Side-chain changes in a minibinder against a phage endolysin

This site on a Caudoviricetes endolysin posed a problem of mixed chemistry: leucines, isoleucines and aromatic rings lay among charged side chains and loops with exposed backbone. A binder had to cover the nonpolar surface while leaving the polar groups a partner or access to water. All structures and binding outcomes described here were computed, and none was measured.

The target sequence: MTYSFVMEKNIDLMEMIKRYAPCFDKITIHCSADRPKQGKLAEDLKAGHLKKGWSDIGYHLVIERDGTLVLGRPWNRTGAHVKGQNTLNFGICLIGGLNDDTGKAEANFTDDQFNSLRYSLTTLQSILGIKDADVLGHRDRSPDIDGDGIVEEHEWLKQCPCFDVQAKLYS

The starting minibinder, 63 residues long: GFFYRYKGIEVSDEMMELAEQLILVLMVAGAVGYDEEVTQEKLNKILKRFKEVEKRDEEILAQ

Backbone model:
Amino acid sequence: MTYSFVMEKNIDLMEMIKRYAPCFDKITIHCSADRPKQGKLAEDLKAGHLKKGWSDIGYHLVIERDGTLVLGRPWNRTGAHVKGQNTLNFGICLIGGLNDDTGKAEANFTDDQFNSLRYSLTTLQSILGIKDADVLGHRDRSPDIDGDGIVEEHEWLKQCPCFDVQAKLYS
Amino acid sequence: GFFYRYKGIEVSDEMMELAEQLILVLMVAGAVGYDEEVTQEKLNKILKRFKEVEKRDEEILAQ
């Protein structure tokens, strides 16, 4: 059963969404760069960002290893997840992305995480009017522009979210 | 309370939070499999609060 049937059944819901839905024109998919063994949750990610001096978690939505969806930064606030491109950019983070043994980048997300991601994208794209082409991975929005970050940041900008978003989700 | 200008109208913080919660309920229902009774109960609670907040905000903005 699609949520479009729920929307048709609840006309007041449709009116609320049309009037008050947040404005975004793109979505960026990230991973947290964590080893699955660490058992990180969205609350740990937020605590880490606050320790760095940030005012809030940088992402709008987090998808935990078991597929649980957790709200991050309020959706009426600009995120902090793509340097130079945060405006109107909805940020989604999948917990994981490092191999448990080696610590190297690895697309180790669970089936539950991908299931939750697909339903989240379907809902968000429909409500916010975001086209498939405007859903990209962090690495896809941070082209190989040399010299604008530290070496460690540069390496991660080539990997996050450790899979090809367009190929995985829209091919 | 606090209001933002949004799409040419004044929108309270609480109204924005309700819209976020609504979208979250729809995403969760899709992800974990639609249970019509559970989902509709959650939506009804949001809609009830929405109508209360809408009336409150209209009264505030009319002053």
């Amino acid at each position: 059963m699609t949520y479009s049937f729920v929307m048709e059944k609840n006309i007041d819901l449709m009116e609320m969404i049309k009037r008050y839905a947040p404005c975004f024109d793109k979505i960026t998919i990230h991973c947290s760069a964590d080893r699955p063994k660490q058992g990180k949750l969205a609350e740990d990610l937020k605590a880490g960002h606050l320790k760095k001096g940030w005012s809030d978690i940088g992402y709008h939505l987090v998808i935990e290893r078991d597929g649980t969806l957790v709200l991050g930064r309020p959706w009426n606030r600009t995120g902090a997840h793509v340097k130079g491109q945060n405006t109107l950019n909805f940020g989604i983070c999948l917990i994981g992305g490092l191999n448990d043994d080696t610590g190297k980048a690895e697309a180790n997300f669970t089936d539950d995480q991908f299931n939750s991601l697909r339903y989240s994208l379907t809902t968000l794209q429909s409500i916010l009017g975001i086209k498939d082409a405007d859903v990209l991975g962090h690495r896809d929005r941070s082209p190989d522009i040399d010299g604008d970050g530290i070496v460690e940041e540069h390496e991660w900008l080539k990997q996050c979210p450790c899979f090809d978003v367009q190929a995985k989700l829209y091919s | 309370g606090f209001f933002y200008r949004y799409k040419g109208i004044e929108v309270s913080d609480e109204m924005m939070e309700l819209a976020e919660q609504l979208i979250l309920v729809l995403m969760v229902a899709g992800a974990v499999g639609y249970d019509e009774e559970v989902t509709q109960e959650k939506l009804n609670k949001i809609l009830k609060r929405f109508k209360e907040v809408e009336k409150r905000d209209e009264e505030i903005l009319a002053q």

The binder laid its first helix across the nonpolar surface, with further contacts from its second helix, a strand and loops. Each mutant was made from the best design so far and compared with it.

Leu22→Arg, Met27→Arg and Phe50→Tyr together scored far below the start. No reliable complex could be modelled. Binder Leu22 had rested on target Leu13 and Ile17, and binder Met27 among target Leu61, Ser120, Thr123 and Leu124. Burying charges there was probably costly, although the three effects could not be separated.

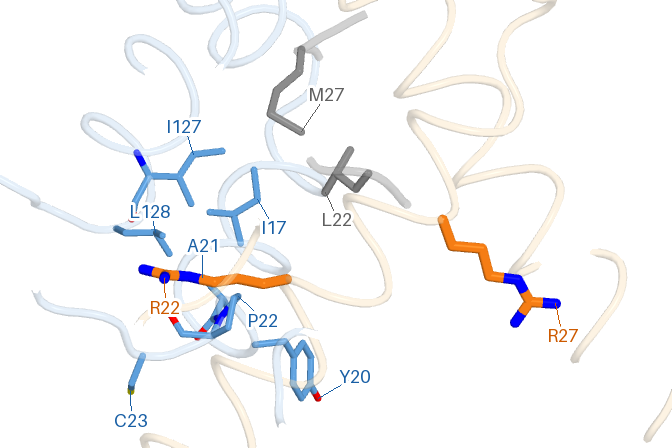
Met27→Arg and Leu22→Arg laid onto the earlier pose, with old side chains gray, new ones orange and target residues, including Ile17, Tyr20 and Ile127, blue. Only one of the repeated predictions is pictured each time, with dashes for its possible hydrogen bonds; the text goes by what most predictions agree on, which may be fewer bonds.

Ile9→Trp, Val28→Phe and Leu47→Val were jointly predicted to impair binding. Binder position 9 traded target Tyr20 for Arg19, the new phenylalanine reached target Thr68 and Leu69, and the shorter valine still met target Leu13. Binder Ala31 lost its backbone hydrogen bond to target Asn115, so the added bulk may have disturbed the fit.

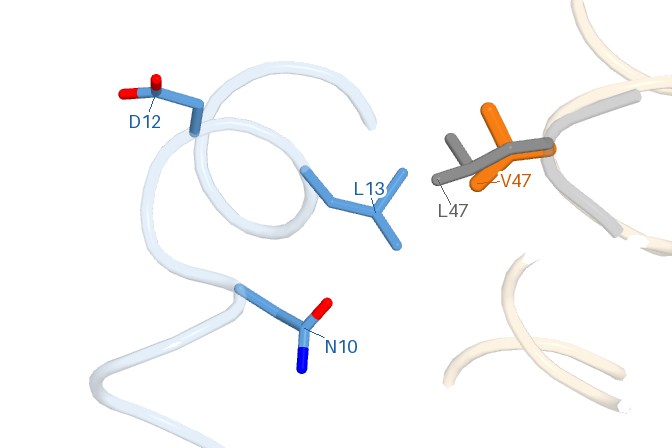
Leu47→Val beside target Asn10, Asp12 and Leu13.

Val32→Tyr was computed to be favorable and was carried forward. The valine, in the first helix, had made no lasting contact. The tyrosine lay against target Thr68 and hydrogen-bonded to the backbone of target Leu69. A long ring tipped with a hydroxyl apparently suited this strand, supplying both cover and a polar partner.

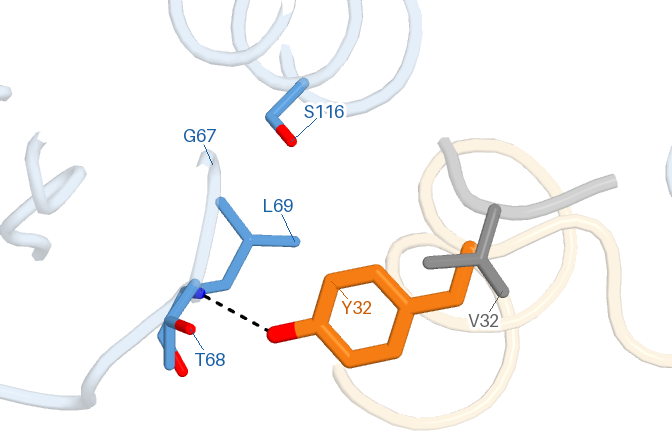
Val32→Tyr with target Gly67, Thr68, Leu69 and Ser116.

The mutant with Ala19→Pro, Glu20→Lys and Tyr32→Trp scored far below the best design so far. Its placement on the target was uncertain. Proline could have distorted the first helix near target Tyr20, lysine reversed a charge beside target Trp75, and tryptophan removed the hydroxyl near target Leu69. Any of these might have contributed.

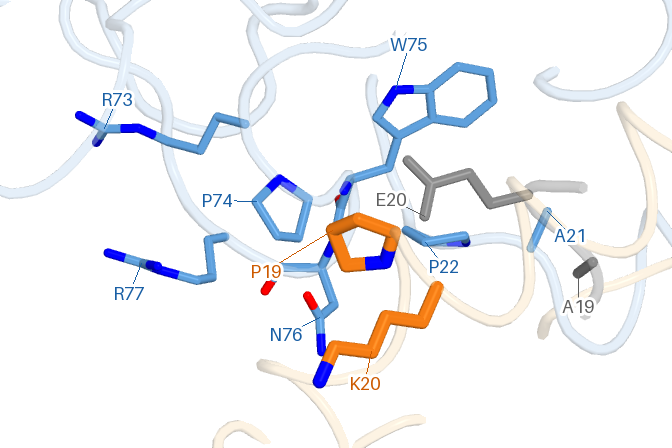
Glu20→Lys and Ala19→Pro laid onto the earlier pose, near target Pro74, Trp75 and Arg77.

Glu36→Thr was predicted to impair binding severely. The glutamate, in the second helix, had formed a salt bridge with target Lys9, and the mutant gave no dependable bound structure. Threonine is short, uncharged and less suited to helices, so it may have given up that contact with nothing in return.

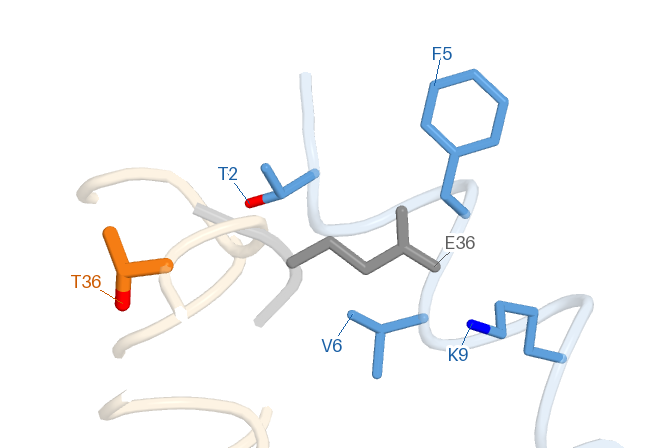
Glu36→Thr laid onto the earlier pose, near target Phe5, Val6 and Lys9.

Met27→Tyr was computed to be strongly unfavorable. The ring kept the methionine's neighbors, added target Leu69, and brought hydrogen bonds to target Tyr119 and Ser120. Elsewhere, packing was lost between binder Met16 and target Asn76, and between binder Glu20 and target Trp75. A rigid ring in this pocket may have shifted the helix, at a cost the extra contacts did not repay.

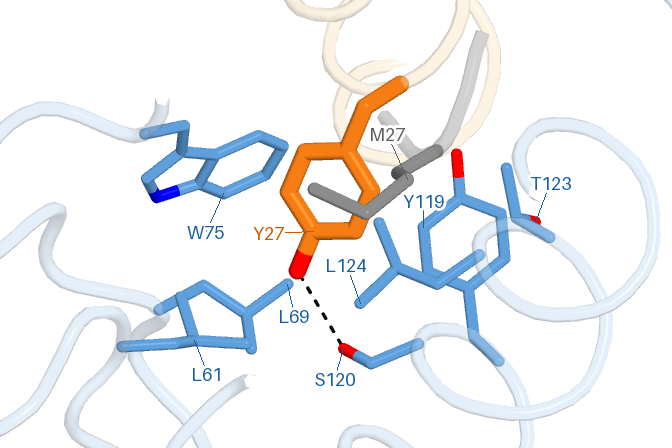
Met27→Tyr among target Leu61, Tyr119, Ser120 and Leu124.

Met15→Ile, Glu20→Tyr and Glu36→Asp together scored below the best design so far. The isoleucine stayed on target Tyr20, while the tyrosine exchanged a hydrogen bond to target Trp75 for one to the backbone of target Asn76. The aspartate kept the charge but lost the salt bridge to target Lys9, perhaps for lack of reach.

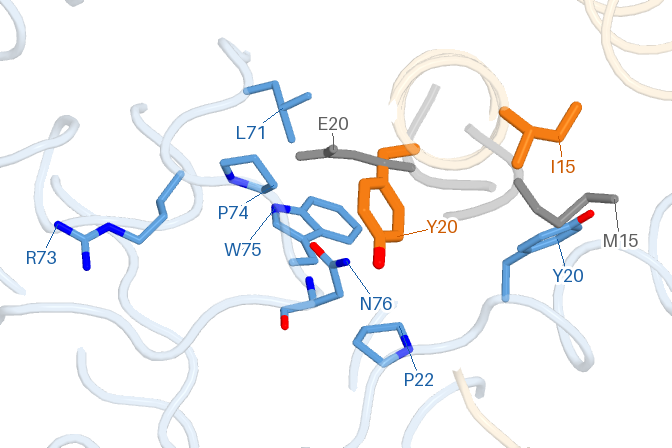
Glu20→Tyr and Met15→Ile with target Tyr20, Trp75 and Asn76.

Leu43→Tyr left predicted binding about the same, and the leucine stayed. From the second helix, the tyrosine kept target Leu13 and added target Val6 and Asn10, while binder Leu26 lost target Met7. Touching more of the target brought no clear benefit.

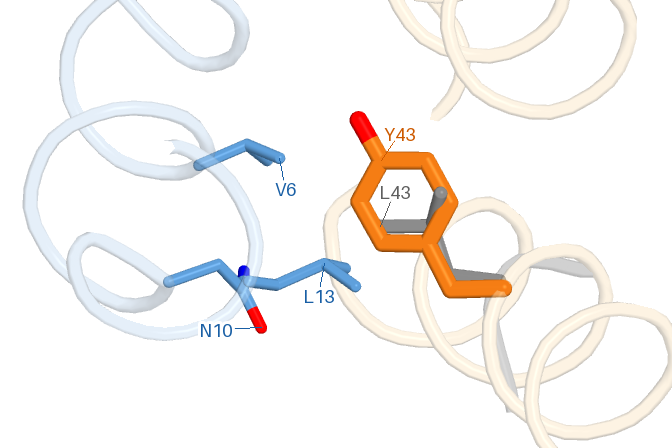
Leu43→Tyr beside target Val6, Asn10 and Leu13.

Phe50→Met was predicted to improve binding and was kept. Both side chains lay against target Met16 and Tyr20, so the local contacts did not explain the gain. Flexible methionine may have let the binder settle differently: among several distant shifts, binder Tyr4 gained a hydrogen bond and binder Asp13 a salt bridge, both to target Arg77.

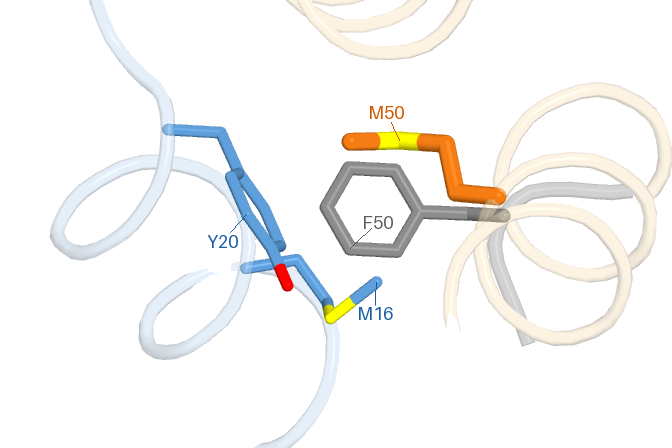
Phe50→Met against target Met16 and Tyr20.

Glu36→Phe scored about level with the best design so far and was not adopted. In this background the glutamate rested on target Phe5, and the ring covered target Met1, Phe5, Val6 and Lys9. An acid was thus not essential here, possibly because broad packing could stand in for it.

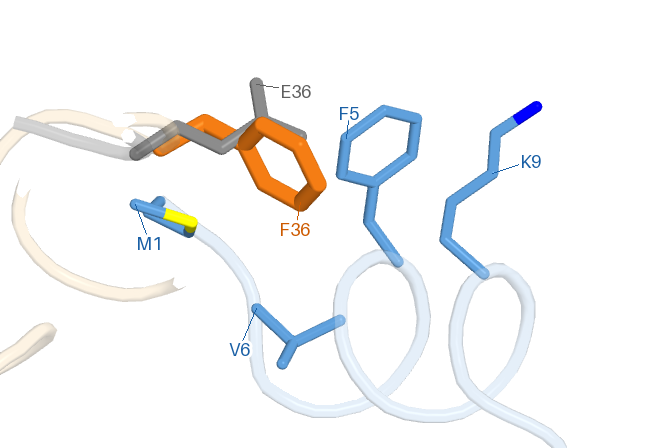
Glu36→Phe with target Met1, Phe5, Val6 and Lys9.

Leu24→Val was computed to be roughly neutral, so the leucine remained. The smaller side chain still reached target Leu71 from the first helix and also met target Trp75, suggesting that either aliphatic residue could cover this patch.

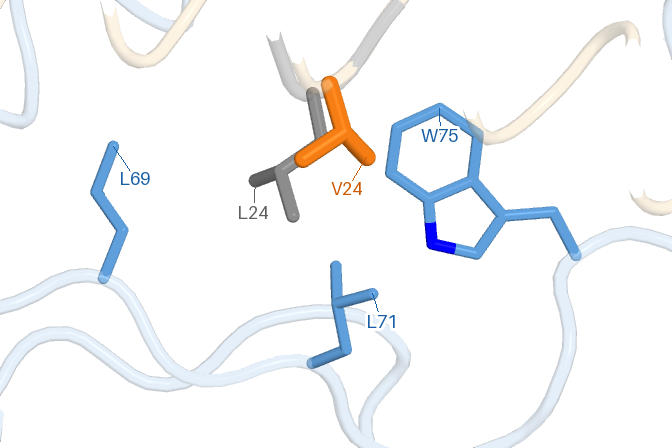
Leu24→Val near target Leu69, Leu71 and Trp75.

With Glu20→Phe, the mutant scored below the best design so far. The glutamate had touched target Leu71 and Trp75 and hydrogen-bonded to the latter's backbone. The ring lay on target Pro22 and Trp75 but could not make that bond, which probably left a backbone group without its partner.

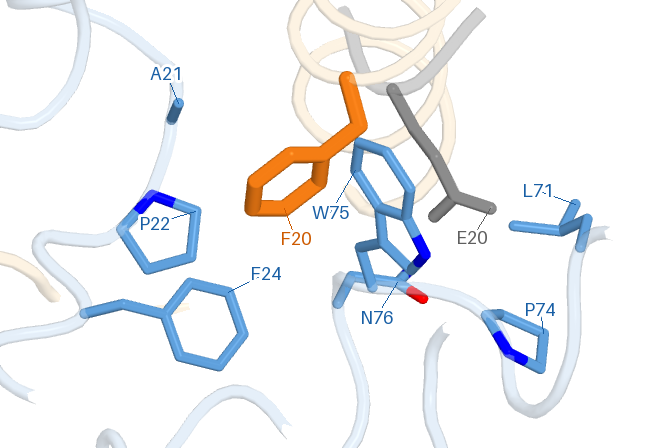
Glu20→Phe among target Pro22, Leu71 and Trp75.

The combination of Ile23→Leu, Leu26→Lys and Gln40→His was computed to be unfavorable. Binder position 23 kept target Trp75 and Ile127. The lysine gave up packing on target Tyr3 and Val6 for a salt bridge to target Glu8, and the histidine bonded to that same glutamate instead of target Asn10. The new polar pairs may not have repaid the lost nonpolar cover.

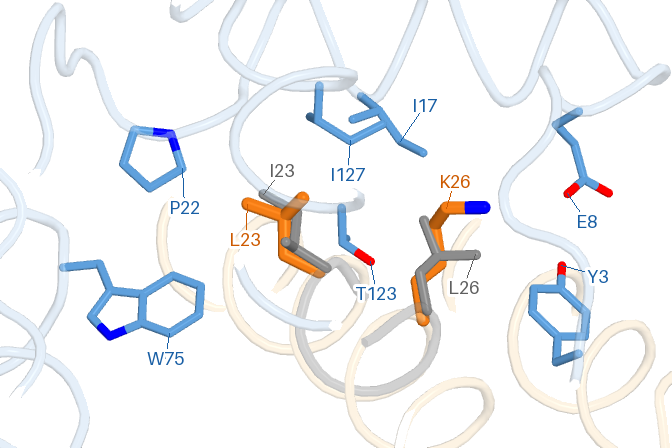
Ile23→Leu and Leu26→Lys with target Tyr3, Glu8, Trp75 and Ile127.

Val11→Thr, Met27→Ser and Tyr32→Ser were together predicted to impair binding greatly. The threonine only grazed target Tyr20, binder Ser27 retained just target Ser120 from the methionine's pocket, and binder Ser32 no longer held the target strand. These small polar side chains probably left too much surface unfilled.

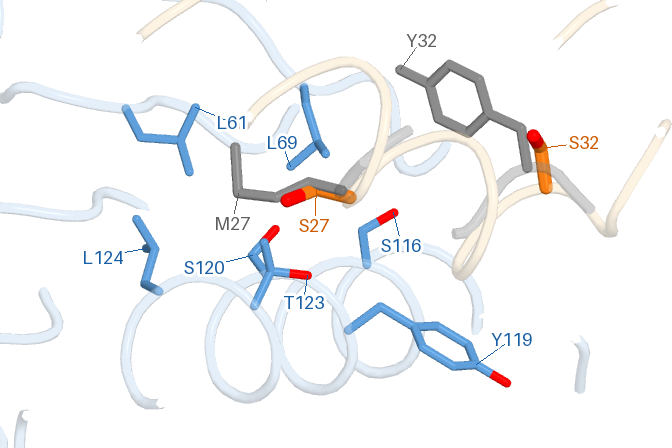
Met27→Ser and Tyr32→Ser near target Leu61, Leu69, Ser120 and Leu124.

Met15→Gly, Glu36→Asp and Met50→Glu gave a mutant that scored far below the best design so far. No trustworthy pose emerged. Both methionines had covered target Tyr20, and removing one side chain while charging the other plausibly spoiled that patch. Glycine may also have loosened the first helix.

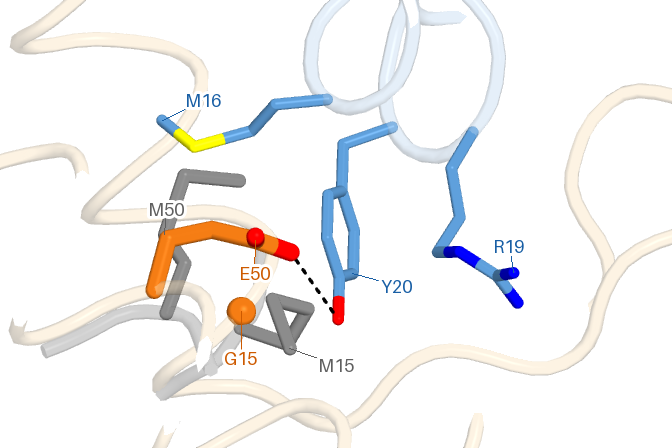
Met50→Glu and Met15→Gly with target Met16, Arg19 and Tyr20.

Glu20→Leu was computed to be highly unfavorable. Leucine touched target Trp75 but lost target Leu71 and the backbone hydrogen bond, and the salt bridge from binder Asp13 to target Arg77 disappeared too. As with phenylalanine, nonpolar contact seemed a poor substitute for a polar partner at this loop.

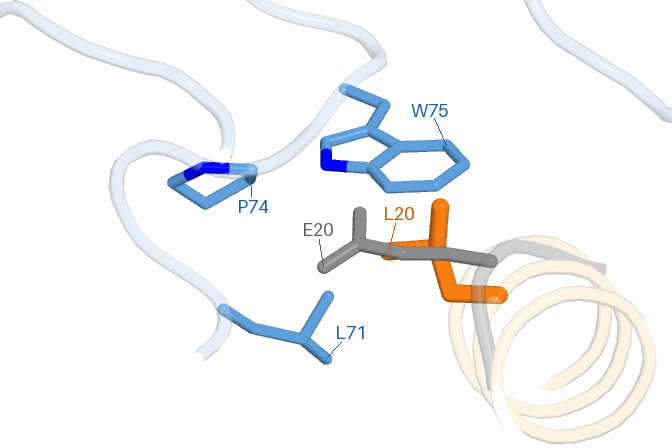
Glu20→Leu beside target Leu71, Pro74 and Trp75.

The Tyr6→Asp mutant scored above the best design so far and replaced it. The tyrosine, in a binder loop, had packed along target Tyr20 to Cys23 and hydrogen-bonded to the backbone there, whereas the aspartate only brushed that stretch. These losses did not explain the gain. The binder may have reseated itself, since its Met16, Val28 and Lys51 picked up target Trp75, Leu69 and Met16, respectively.

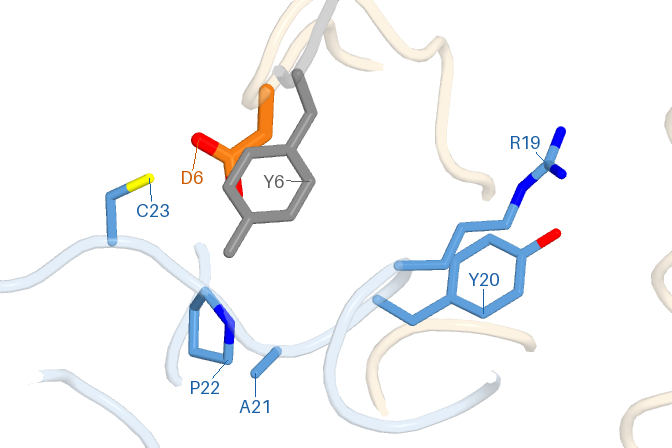
Tyr6→Asp near target Tyr20, Ala21, Pro22 and Cys23.

Met16→Ile, Asp35→Val and Glu36→Tyr were jointly predicted to impair binding sharply. The isoleucine kept target Asn76 but lost target Pro22 and Trp75, and the valine made no stable contact. Unlike the earlier phenylalanine, the tyrosine merely skimmed target Met1, so little replaced the glutamate's hold on target Phe5 and Lys9. Losses in either helix could have been responsible.

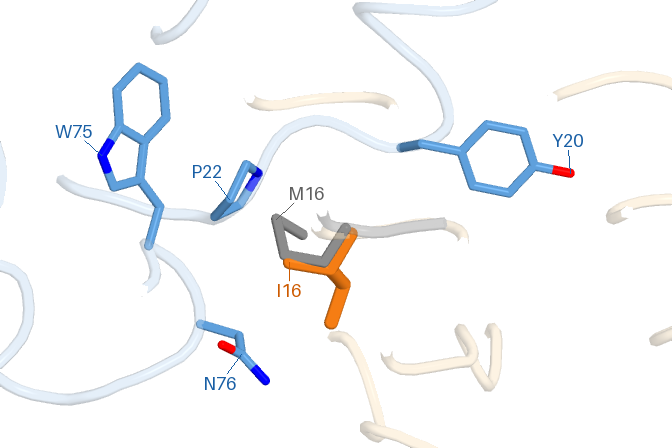
Met16→Ile with target Pro22, Trp75 and Asn76.

Arg5→Asn, Ala19→Met and Val28→Glu were together computed to be favorable, and all were kept. In the first strand, the asparagine hydrogen-bonded to the backbone of target Arg19, where the arginine had lacked a steady partner. The alanine had touched only target Tyr20, while the methionine also reached target Met16, Ile17 and Ala21. The glutamate largely let go of target Leu69. The new bond and fuller packing were both plausible contributors, but no change was tested alone.

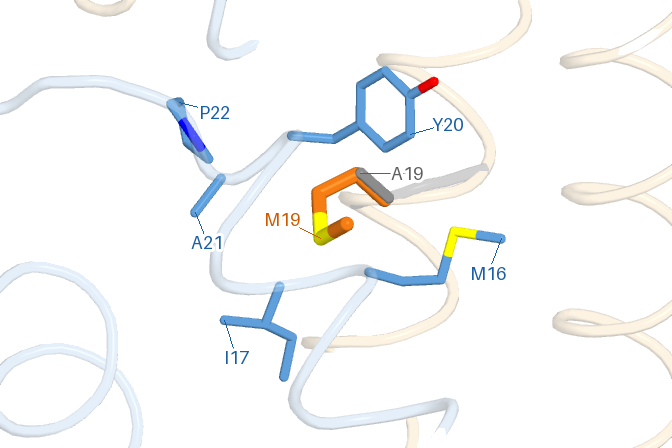
Ala19→Met among target Met16, Ile17, Tyr20 and Ala21.

That mutant was the best overall and scored far above the start, with a confidently predicted interface. It carried Arg5→Asn, Tyr6→Asp, Ala19→Met, Val28→Glu, Val32→Tyr and Phe50→Met.

The final sequence: GFFYNDKGIEVSDEMMELMEQLILVLMEAGAYGYDEEVTQEKLNKILKRMKEVEKRDEEILAQ

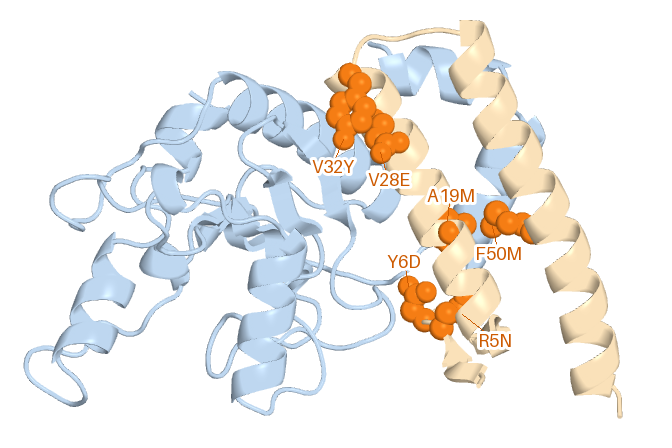
The whole final complex, with the target pale blue, the binder pale orange and side chains that differ from the start as orange spheres.

Against this target, the predictions favored a first helix with a nonpolar face and polar partners for nearby backbone. Binder Met27 filled the pocket around target Leu61 and Leu124, supported by binder Leu22, Ile23 and Leu26, with leucine or valine at position 24. Binder Glu20 and Tyr32 supplied hydrogen bonds to the backbone of target Trp75 and Leu69. Around target Met16 and Tyr20, the favored design used flexible methionines at binder positions 15, 19 and 50, though only the last was tested singly. Binder position 36 accepted glutamate or phenylalanine, and position 6 did better with aspartate than tyrosine.

The predictions argued against tyrosine at binder position 27, purely nonpolar side chains at 20 and threonine at 36. Less directly, the combined changes warned against putting charged or small polar residues on the buried face, or proline or glycine in the first helix. Extra contacts alone were an unreliable guide to better predicted binding.